# Fitting a minibinder to a very-short-patch-repair endonuclease

The binder covers a surface where strands rich in tyrosine and aliphatic side chains lie beside a helix, with arginines and lysines around them. This surface belongs to the very-short-patch-repair endonuclease of Mucilaginibacter. All structures and outcomes here come from computation, not from measurement.

Target sequence: MPTIIEVCRELRQRETPAEKVLWYNLRNRKLFKHKFLRQYPIYVESAFGKKLYYILDFYCHKVRLVIEADGPIHQFKREYDKNREEVLIALGLRILRFDNLQILNETQKVLNTIKENLVV

Starting binder sequence: MEELKRALEEAAKSPALRERAKKVLKDFLNSGDEDAAYAAGLLIQKARNRGLSDDMQGELMDVVDDKLEQ

Structure prediction before any mutation:
Amino acid sequence: MPTIIEVCRELRQRETPAEKVLWYNLRNRKLFKHKFLRQYPIYVESAFGKKLYYILDFYCHKVRLVIEADGPIHQFKREYDKNREEVLIALGLRILRFDNLQILNETQKVLNTIKENLVV
Amino acid sequence: MEELKRALEEAAKSPALRERAKKVLKDFLNSGDEDAAYAAGLLIQKARNRGLSDDMQGELMDVVDDKLEQ
């Protein structure tokens, strides 16, 4: 079994088109000088005491902001996604979720929404 | 890796060891790659579960962020 660090590295190497568009605009502090990390692991202890990880598509530590690029399979995993979101909110994280089509077709609108969440 | 983990655990128990933890973290990051930075971030998260204050977590993550910019 690969380590969580190896899984995150592999995910960074296998970008979807939407992830590539977002990363190009977020990398190198391009958006209001904020540093984003991609495929970032969050360690969690489950309600039953089991240790597990969630992997965040994009994460900015300074403002505790998570950005998620949702593909079409999202509709088929609603219960898992709901549980994951509840855990992340309980950790104090803010989550912005965009469909892949929004990212690809309305890129500037997505970036403007992200910018609004970087300003306190 | 074991040295960084120990330094973070010690800083979680004693805030006076904050600067030692930063030095160990910087040395760890200087000898490593992008994976090392992600591993350090994860160790910082785990140290919070053992008492590392939010203030120290923020300072340590700033070191990680600064290294990845260079």

The 70-residue binder meets the target with its third and fourth helices. Each variant is made by editing the parent, the best binder up to that point.

## 1. Gln45Ser

What does shortening a third-helix side chain with Gln45Ser do? Computed binding goes down. The glutamine hydrogen-bonds to target Tyr40 and the backbone of target Pro41 and Tyr43, and rests against target Ile42. Serine keeps only the Tyr43 bond, so its shorter reach probably explains the loss.

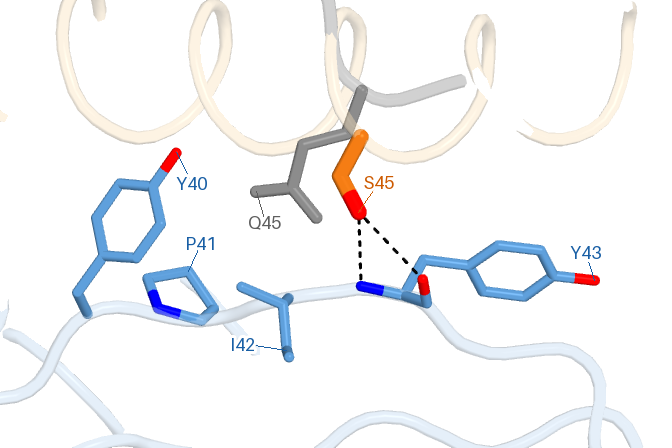
Gln45Ser, with the old side chain gray, the new one orange, and target Tyr40, Pro41, Ile42 and Tyr43 blue. Only one of the repeated predictions is pictured each time, with dashes for its possible hydrogen bonds; some don't hold up in repeat predictions, and the text doesn't count them.

## 2. Glu34Lys

How does the charge reversal Glu34Lys fare? It is predicted to destabilize the complex greatly. The glutamate forms a salt bridge with target Arg12. The variant cannot be placed reliably, but a lysine here would presumably turn that attraction into repulsion.

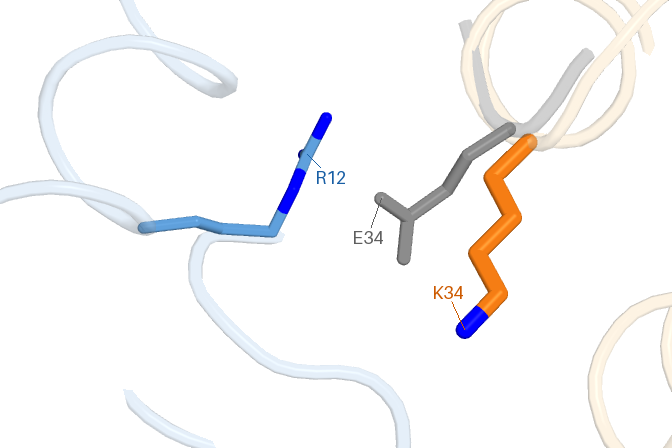
Glu34Lys beside target Arg12, with the variant laid onto the parent's pose.

## 3. Met61Leu

What follows when Met61Leu swaps hydrophobic residues in the fourth helix? Computed binding falls. Methionine lies against target His61, and branched leucine may fit there less well than a long, flexible chain. No dependable model of the variant confirms this.

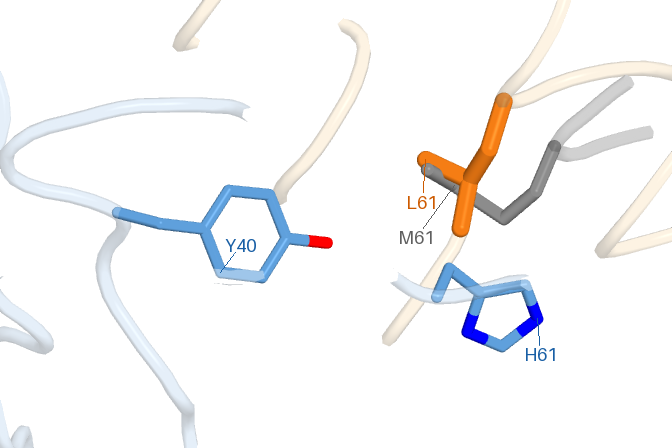
Met61Leu with target Tyr40 and His61.

## 4. Glu2Ser/Ala12Lys/Gln45Ser

What about the combination Glu2Ser/Ala12Lys/Gln45Ser? The prediction is a less stable complex, of uncertain geometry. Binder Glu2 and Ala12, in the first helix, have no lasting contact with the target. Losing the glutamine's hydrogen bonds could suffice, since Gln45Ser alone also lowers computed binding.

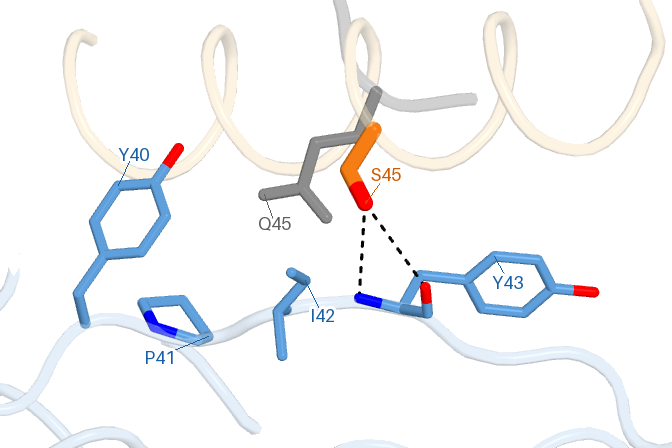
The Gln45Ser edit of this variant, with target Tyr40 through Tyr43.

## 5. Gln45Thr

Which way does Gln45Thr move computed binding? Down, by a large margin. Threonine is probably too short to reproduce the glutamine's hydrogen bonds to the target strand, and its branching tends to suit helices poorly. Its own contacts remain unresolved.

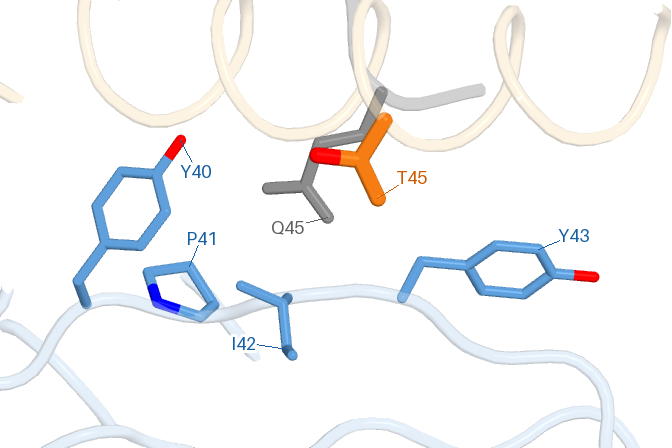
Gln45Thr alongside target Tyr40, Pro41, Ile42 and Tyr43.

## 6. Met61Thr

How does a smaller, polar residue do in Met61Thr? It is predicted to destabilize the complex. No clear binding arrangement emerges, but threonine likely offers too little surface to replace methionine against target His61.

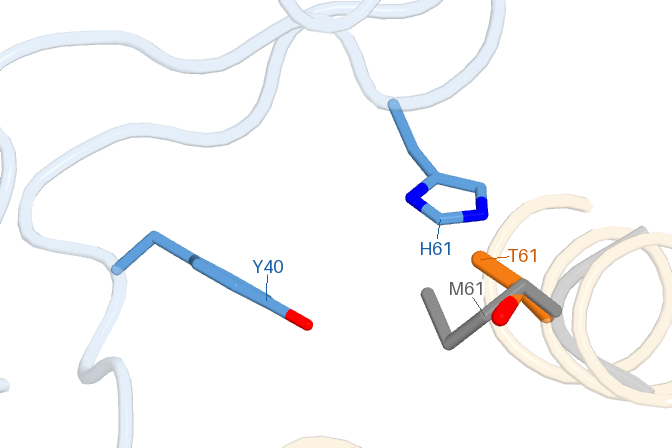
Met61Thr near target Tyr40 and His61.

## 7. Asn49Arg

What does a long, charged side chain bring in Asn49Arg? Computed binding stays about level. The asparagine, in the third helix, only grazes target Tyr43, whereas arginine lies against it and hydrogen-bonds to its backbone. Binder Asp54 also gains a salt bridge with target Arg64. The contacts do not explain the lack of benefit, and the starting design remains the parent.

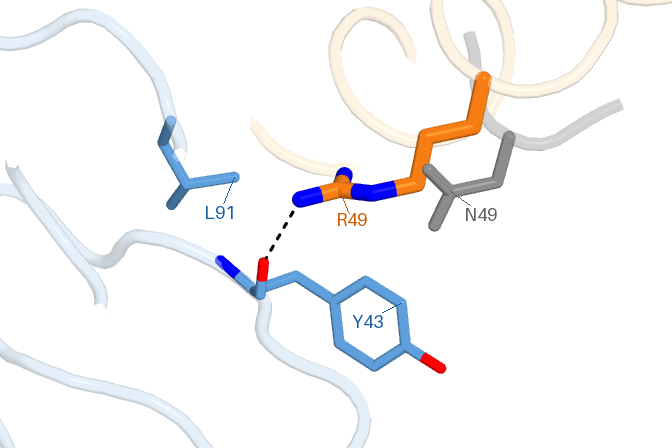
Asn49Arg with target Tyr43 and Leu91.

## 8. Lys46Met/Arg48Glu/Glu69Arg

What happens when Lys46Met/Arg48Glu/Glu69Arg redistributes charge? Computed binding drops sharply, and the binder's placement becomes uncertain. In the parent, Lys46 contacts target Tyr43 and Tyr53, Arg48 sits near the like-charged target Arg64, and Glu69 forms a salt bridge with target Arg29. Reversing the charge opposite target Arg29 is a plausible cost, but the blame cannot be assigned to one edit.

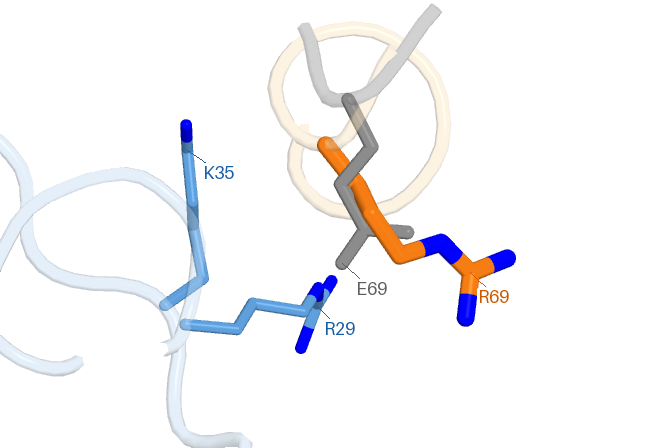
Glu69Arg with target Arg29 and Lys35.

## 9. Lys46Leu

And if Lys46Leu makes one charged site hydrophobic? The complex is predicted to lose stability. The lysine leans on target Tyr43 and hydrogen-bonds to target Tyr53. Leucine cannot make that bond and may lack the reach to compensate by packing, though its position is too uncertain to tell.

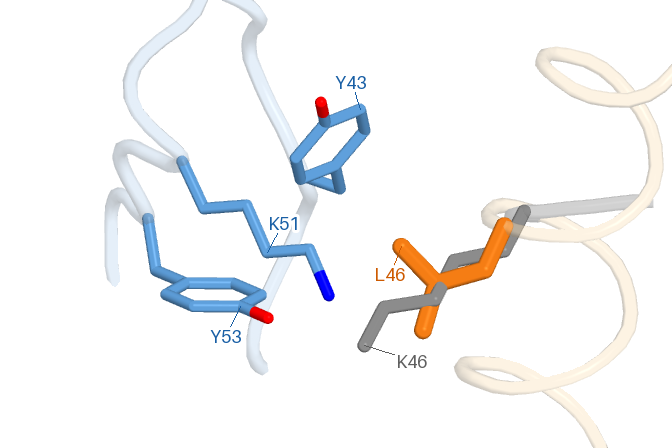
Lys46Leu among target Tyr43, Lys51 and Tyr53.

## 10. Glu34Arg/Leu42Phe/Asn49Leu

How does Glu34Arg/Leu42Phe/Asn49Leu compare with the parent? Its computed binding is far lower, with no trustworthy structure to inspect. The edits replace the acidic partner of target Arg12, enlarge the leucine touching target Tyr53, and alter a faint contact with target Tyr43. The charge reversal recalls Glu34Lys, but either of the other edits could contribute.

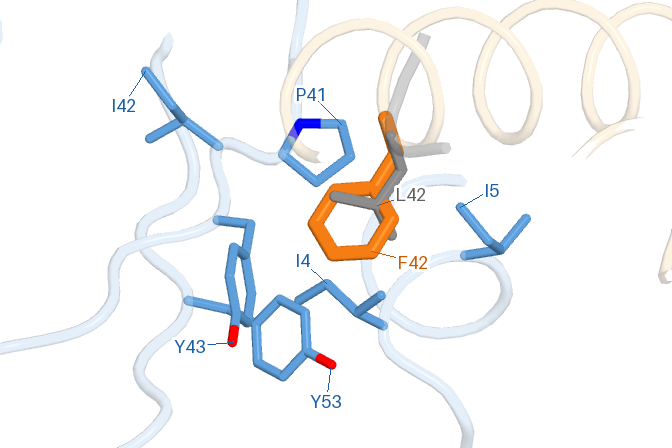
Leu42Phe with target Ile4, Ile5, Pro41, Ile42, Tyr43 and Tyr53.

## 11. Leu68Ala

What comes of trimming a side chain near the binder's end with Leu68Ala? Computed binding declines. The leucine rests against target Lys35, whose hydrocarbon stem can offer a nonpolar surface. Alanine probably falls short of it, although the model leaves this unsettled.

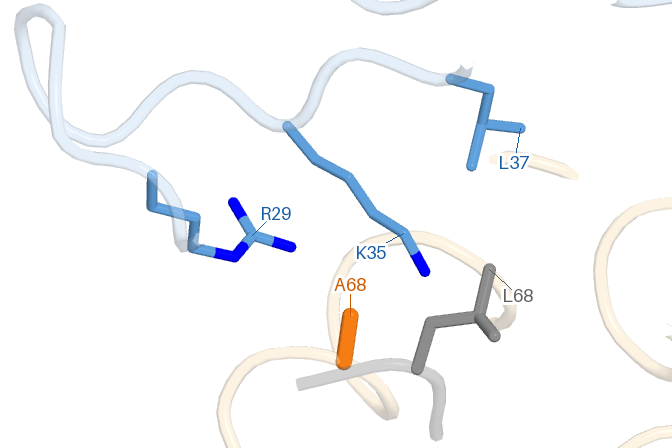
Leu68Ala near target Arg29, Lys35 and Leu37.

## 12. Met61Ser

Where does Met61Ser leave the complex? Less stable, by prediction, and without a well-defined arrangement. Leucine, threonine and serine all trail methionine, which suggests that its length and flexibility matter against target His61.

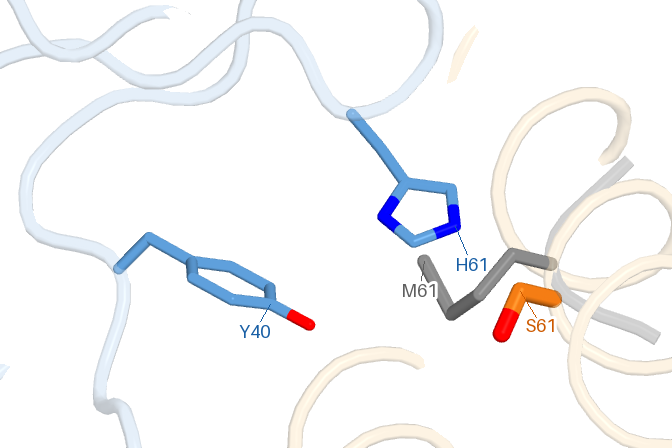
Met61Ser beside target Tyr40 and His61.

## 13. Ala39Leu/Gly41Tyr/Gln45Ser

What if Ala39Leu/Gly41Tyr/Gln45Ser shifts bulk along the third helix? Computed binding goes up, and this variant becomes the parent. Binder Leu39 touches target Ile5, as the alanine did. Where glycine hardly reached target Tyr40, binder Tyr41 lies against both that residue and target Leu37. Binder Ser45 gives up the glutamine's hydrogen bonds and only brushes target Ile42 and Tyr43, while binder Lys46 adds packing against target Tyr53.

Because Gln45Ser alone is unfavorable, the gain probably comes from one or both larger residues covering nonpolar surface. No variant separates their shares.

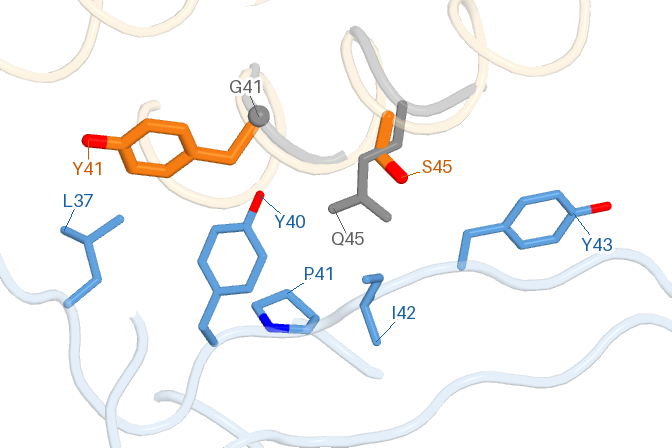
Gln45Ser and Gly41Tyr with target Leu37 and Tyr40 through Tyr43.

## 14. Asn49Ala

How does this parent respond to Asn49Ala? The edit is predicted to stabilize the complex and is carried forward. Asparagine skims target Tyr43 and Glu45, while alanine settles against that tyrosine. Binder Ser45 gains a hydrogen bond to the same tyrosine's backbone. Binder Tyr38 and Leu42 now reach target Ile5, though the leucine leaves target Tyr43. A small, helix-friendly residue may let the whole helix seat better.

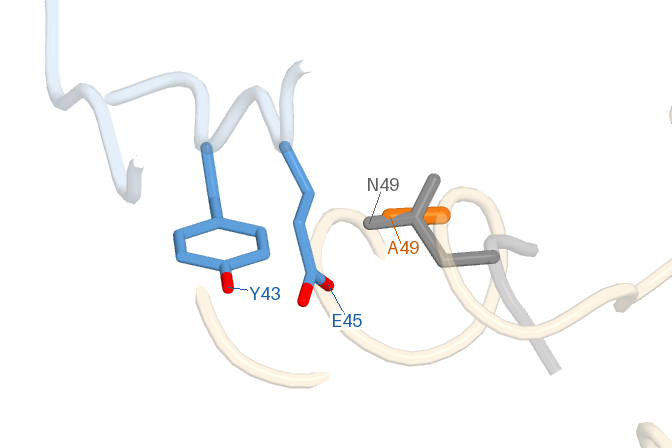
Asn49Ala with target Tyr43 and Glu45.

## 15. Arg48Glu

What does Arg48Glu do as a single edit? Computed binding goes down steeply. The arginine makes only glancing contact with target Tyr43 and Leu91, and the variant has no reliable placement. Such light contacts do not account for so large a loss.

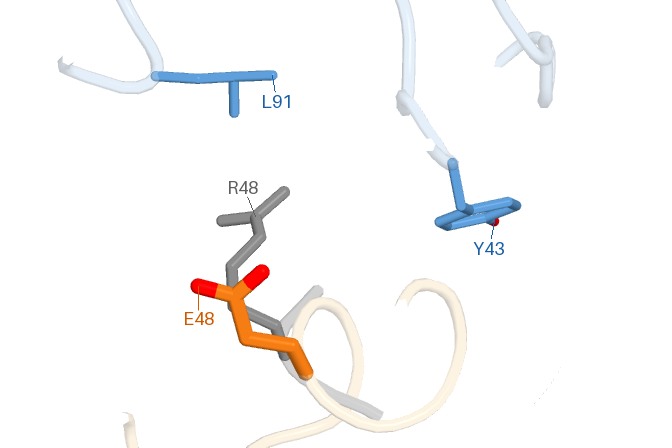
Arg48Glu near target Tyr43 and Leu91.

## 16. Lys46Met

What is the effect of Lys46Met by itself? Computed binding rises, making this variant the parent. Methionine keeps the lysine's packing against target Tyr43 but loses both the packing and the hydrogen bond with target Tyr53. Binder Leu42 regains contact with target Tyr43.

A flexible, uncharged chain may cover the aromatic ring without the cost of partly burying a charge. Leucine's earlier loss at this position could reflect its branched shape or the different parent.

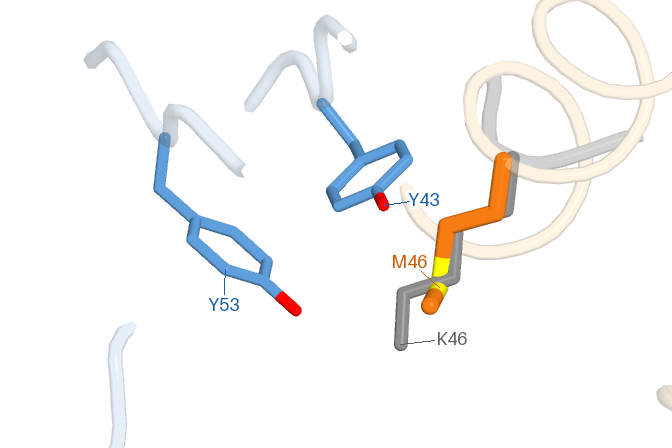
Lys46Met with target Tyr43 and Tyr53.

## 17. Arg48Glu

With binder Met46 in place, how does Arg48Glu fare? It is again predicted to destabilize the complex severely. The arginine lightly touches target Tyr43, Val44 and Leu91, while glutamate forms a salt bridge with target Arg64.

Other contacts shift too. Binder Tyr38 gains packing with target Leu37 and Tyr40, and binder Asp65 with target His61. Meanwhile, binder Glu34, Leu42 and Ser45 lose packing with target Arg12, Ile5 and Ile42, respectively. These exchanges do not clearly explain the drop, but they show that a new salt bridge need not improve a prediction.

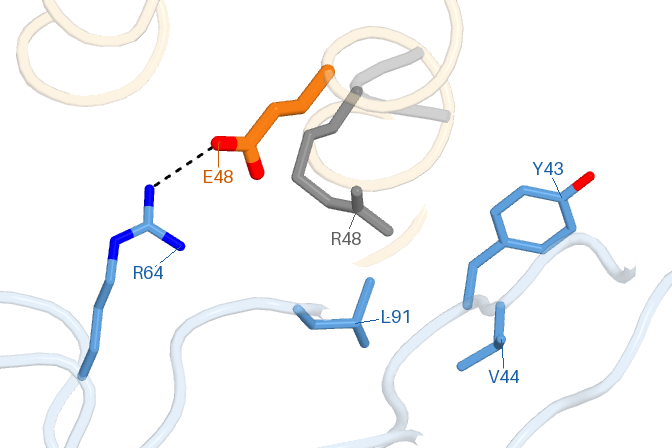
Arg48Glu with target Tyr43, Val44, Arg64 and Leu91.

## 18. Ser45Arg

What does lengthening a side chain with Ser45Arg do? Computed binding falls a long way. The serine sits against target Ile42 and hydrogen-bonds to the backbone of target Tyr43. Arginine may be too bulky, or bury its charge, so close to the strand, though there is no firm structure to check.

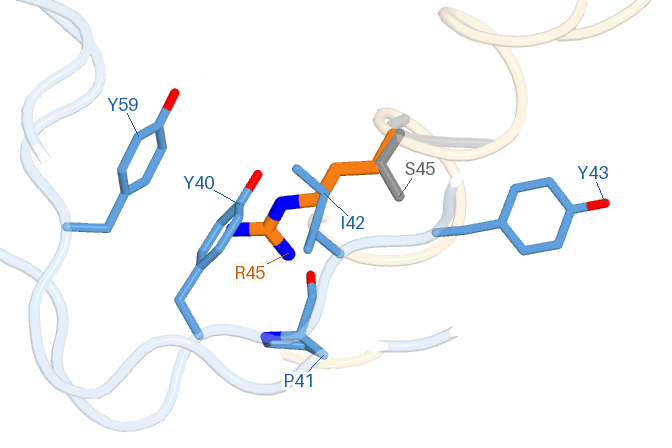
Ser45Arg laid onto the parent's pose, with target Tyr40 through Tyr43 and Tyr59.

## What this target wants from a binder

The best design is variant 16, which carries Ala39Leu/Gly41Tyr/Gln45Ser/Lys46Met/Asn49Ala. Its computed binding is far above the starting design's, and its interface is modelled with confidence.

Final binder sequence: MEELKRALEEAAKSPALRERAKKVLKDFLNSGDEDAAYLAYLLISMARARGLSDDMQGELMDVVDDKLEQ

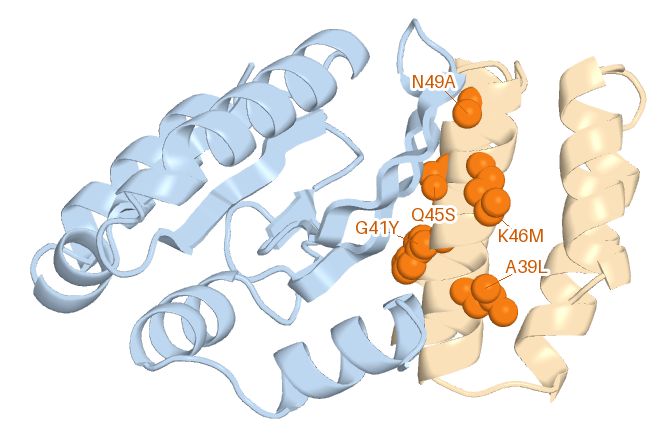
The whole final complex, with the target pale blue, the binder pale orange, and side chains that differ from the start as orange spheres.

The predictions favor a largely hydrophobic, aromatic face on the third helix. Binder Tyr38, Leu39 and Leu42 gather on target Ile5, and the tyrosine also hydrogen-bonds to the backbone of target Arg38. Binder Leu42 extends across target Pro41, Ile42, Tyr43 and Tyr53, while binder Tyr41 covers target Leu37 and Tyr40. Around target Tyr43, the favored binder residues are a flexible methionine at 46, a small alanine at 49 and a hydrogen-bonding side chain at 45. Glutamine does better there in the starting design, while serine serves alongside the larger residues at 39 and 41. In the fourth helix, methionine is preferred at 61, against target Tyr40 and His61.

Around this core, the favored design sets acids against the target's basic residues. Binder Glu34 pairs with target Arg12, binder Asp35 with target Arg9 and Arg12, binder Asp54 with target Arg64, and binder Glu69 with target Arg29 and Lys35. Of these acids, only Glu34 is tested by a single edit.

The predictions argue against a positive charge at binder position 34, threonine or arginine at 45, and glutamate at 48, however inviting target Arg64 looks. In the starting design, they also disfavor leucine at 46, shorter replacements for Met61, and alanine in place of Leu68.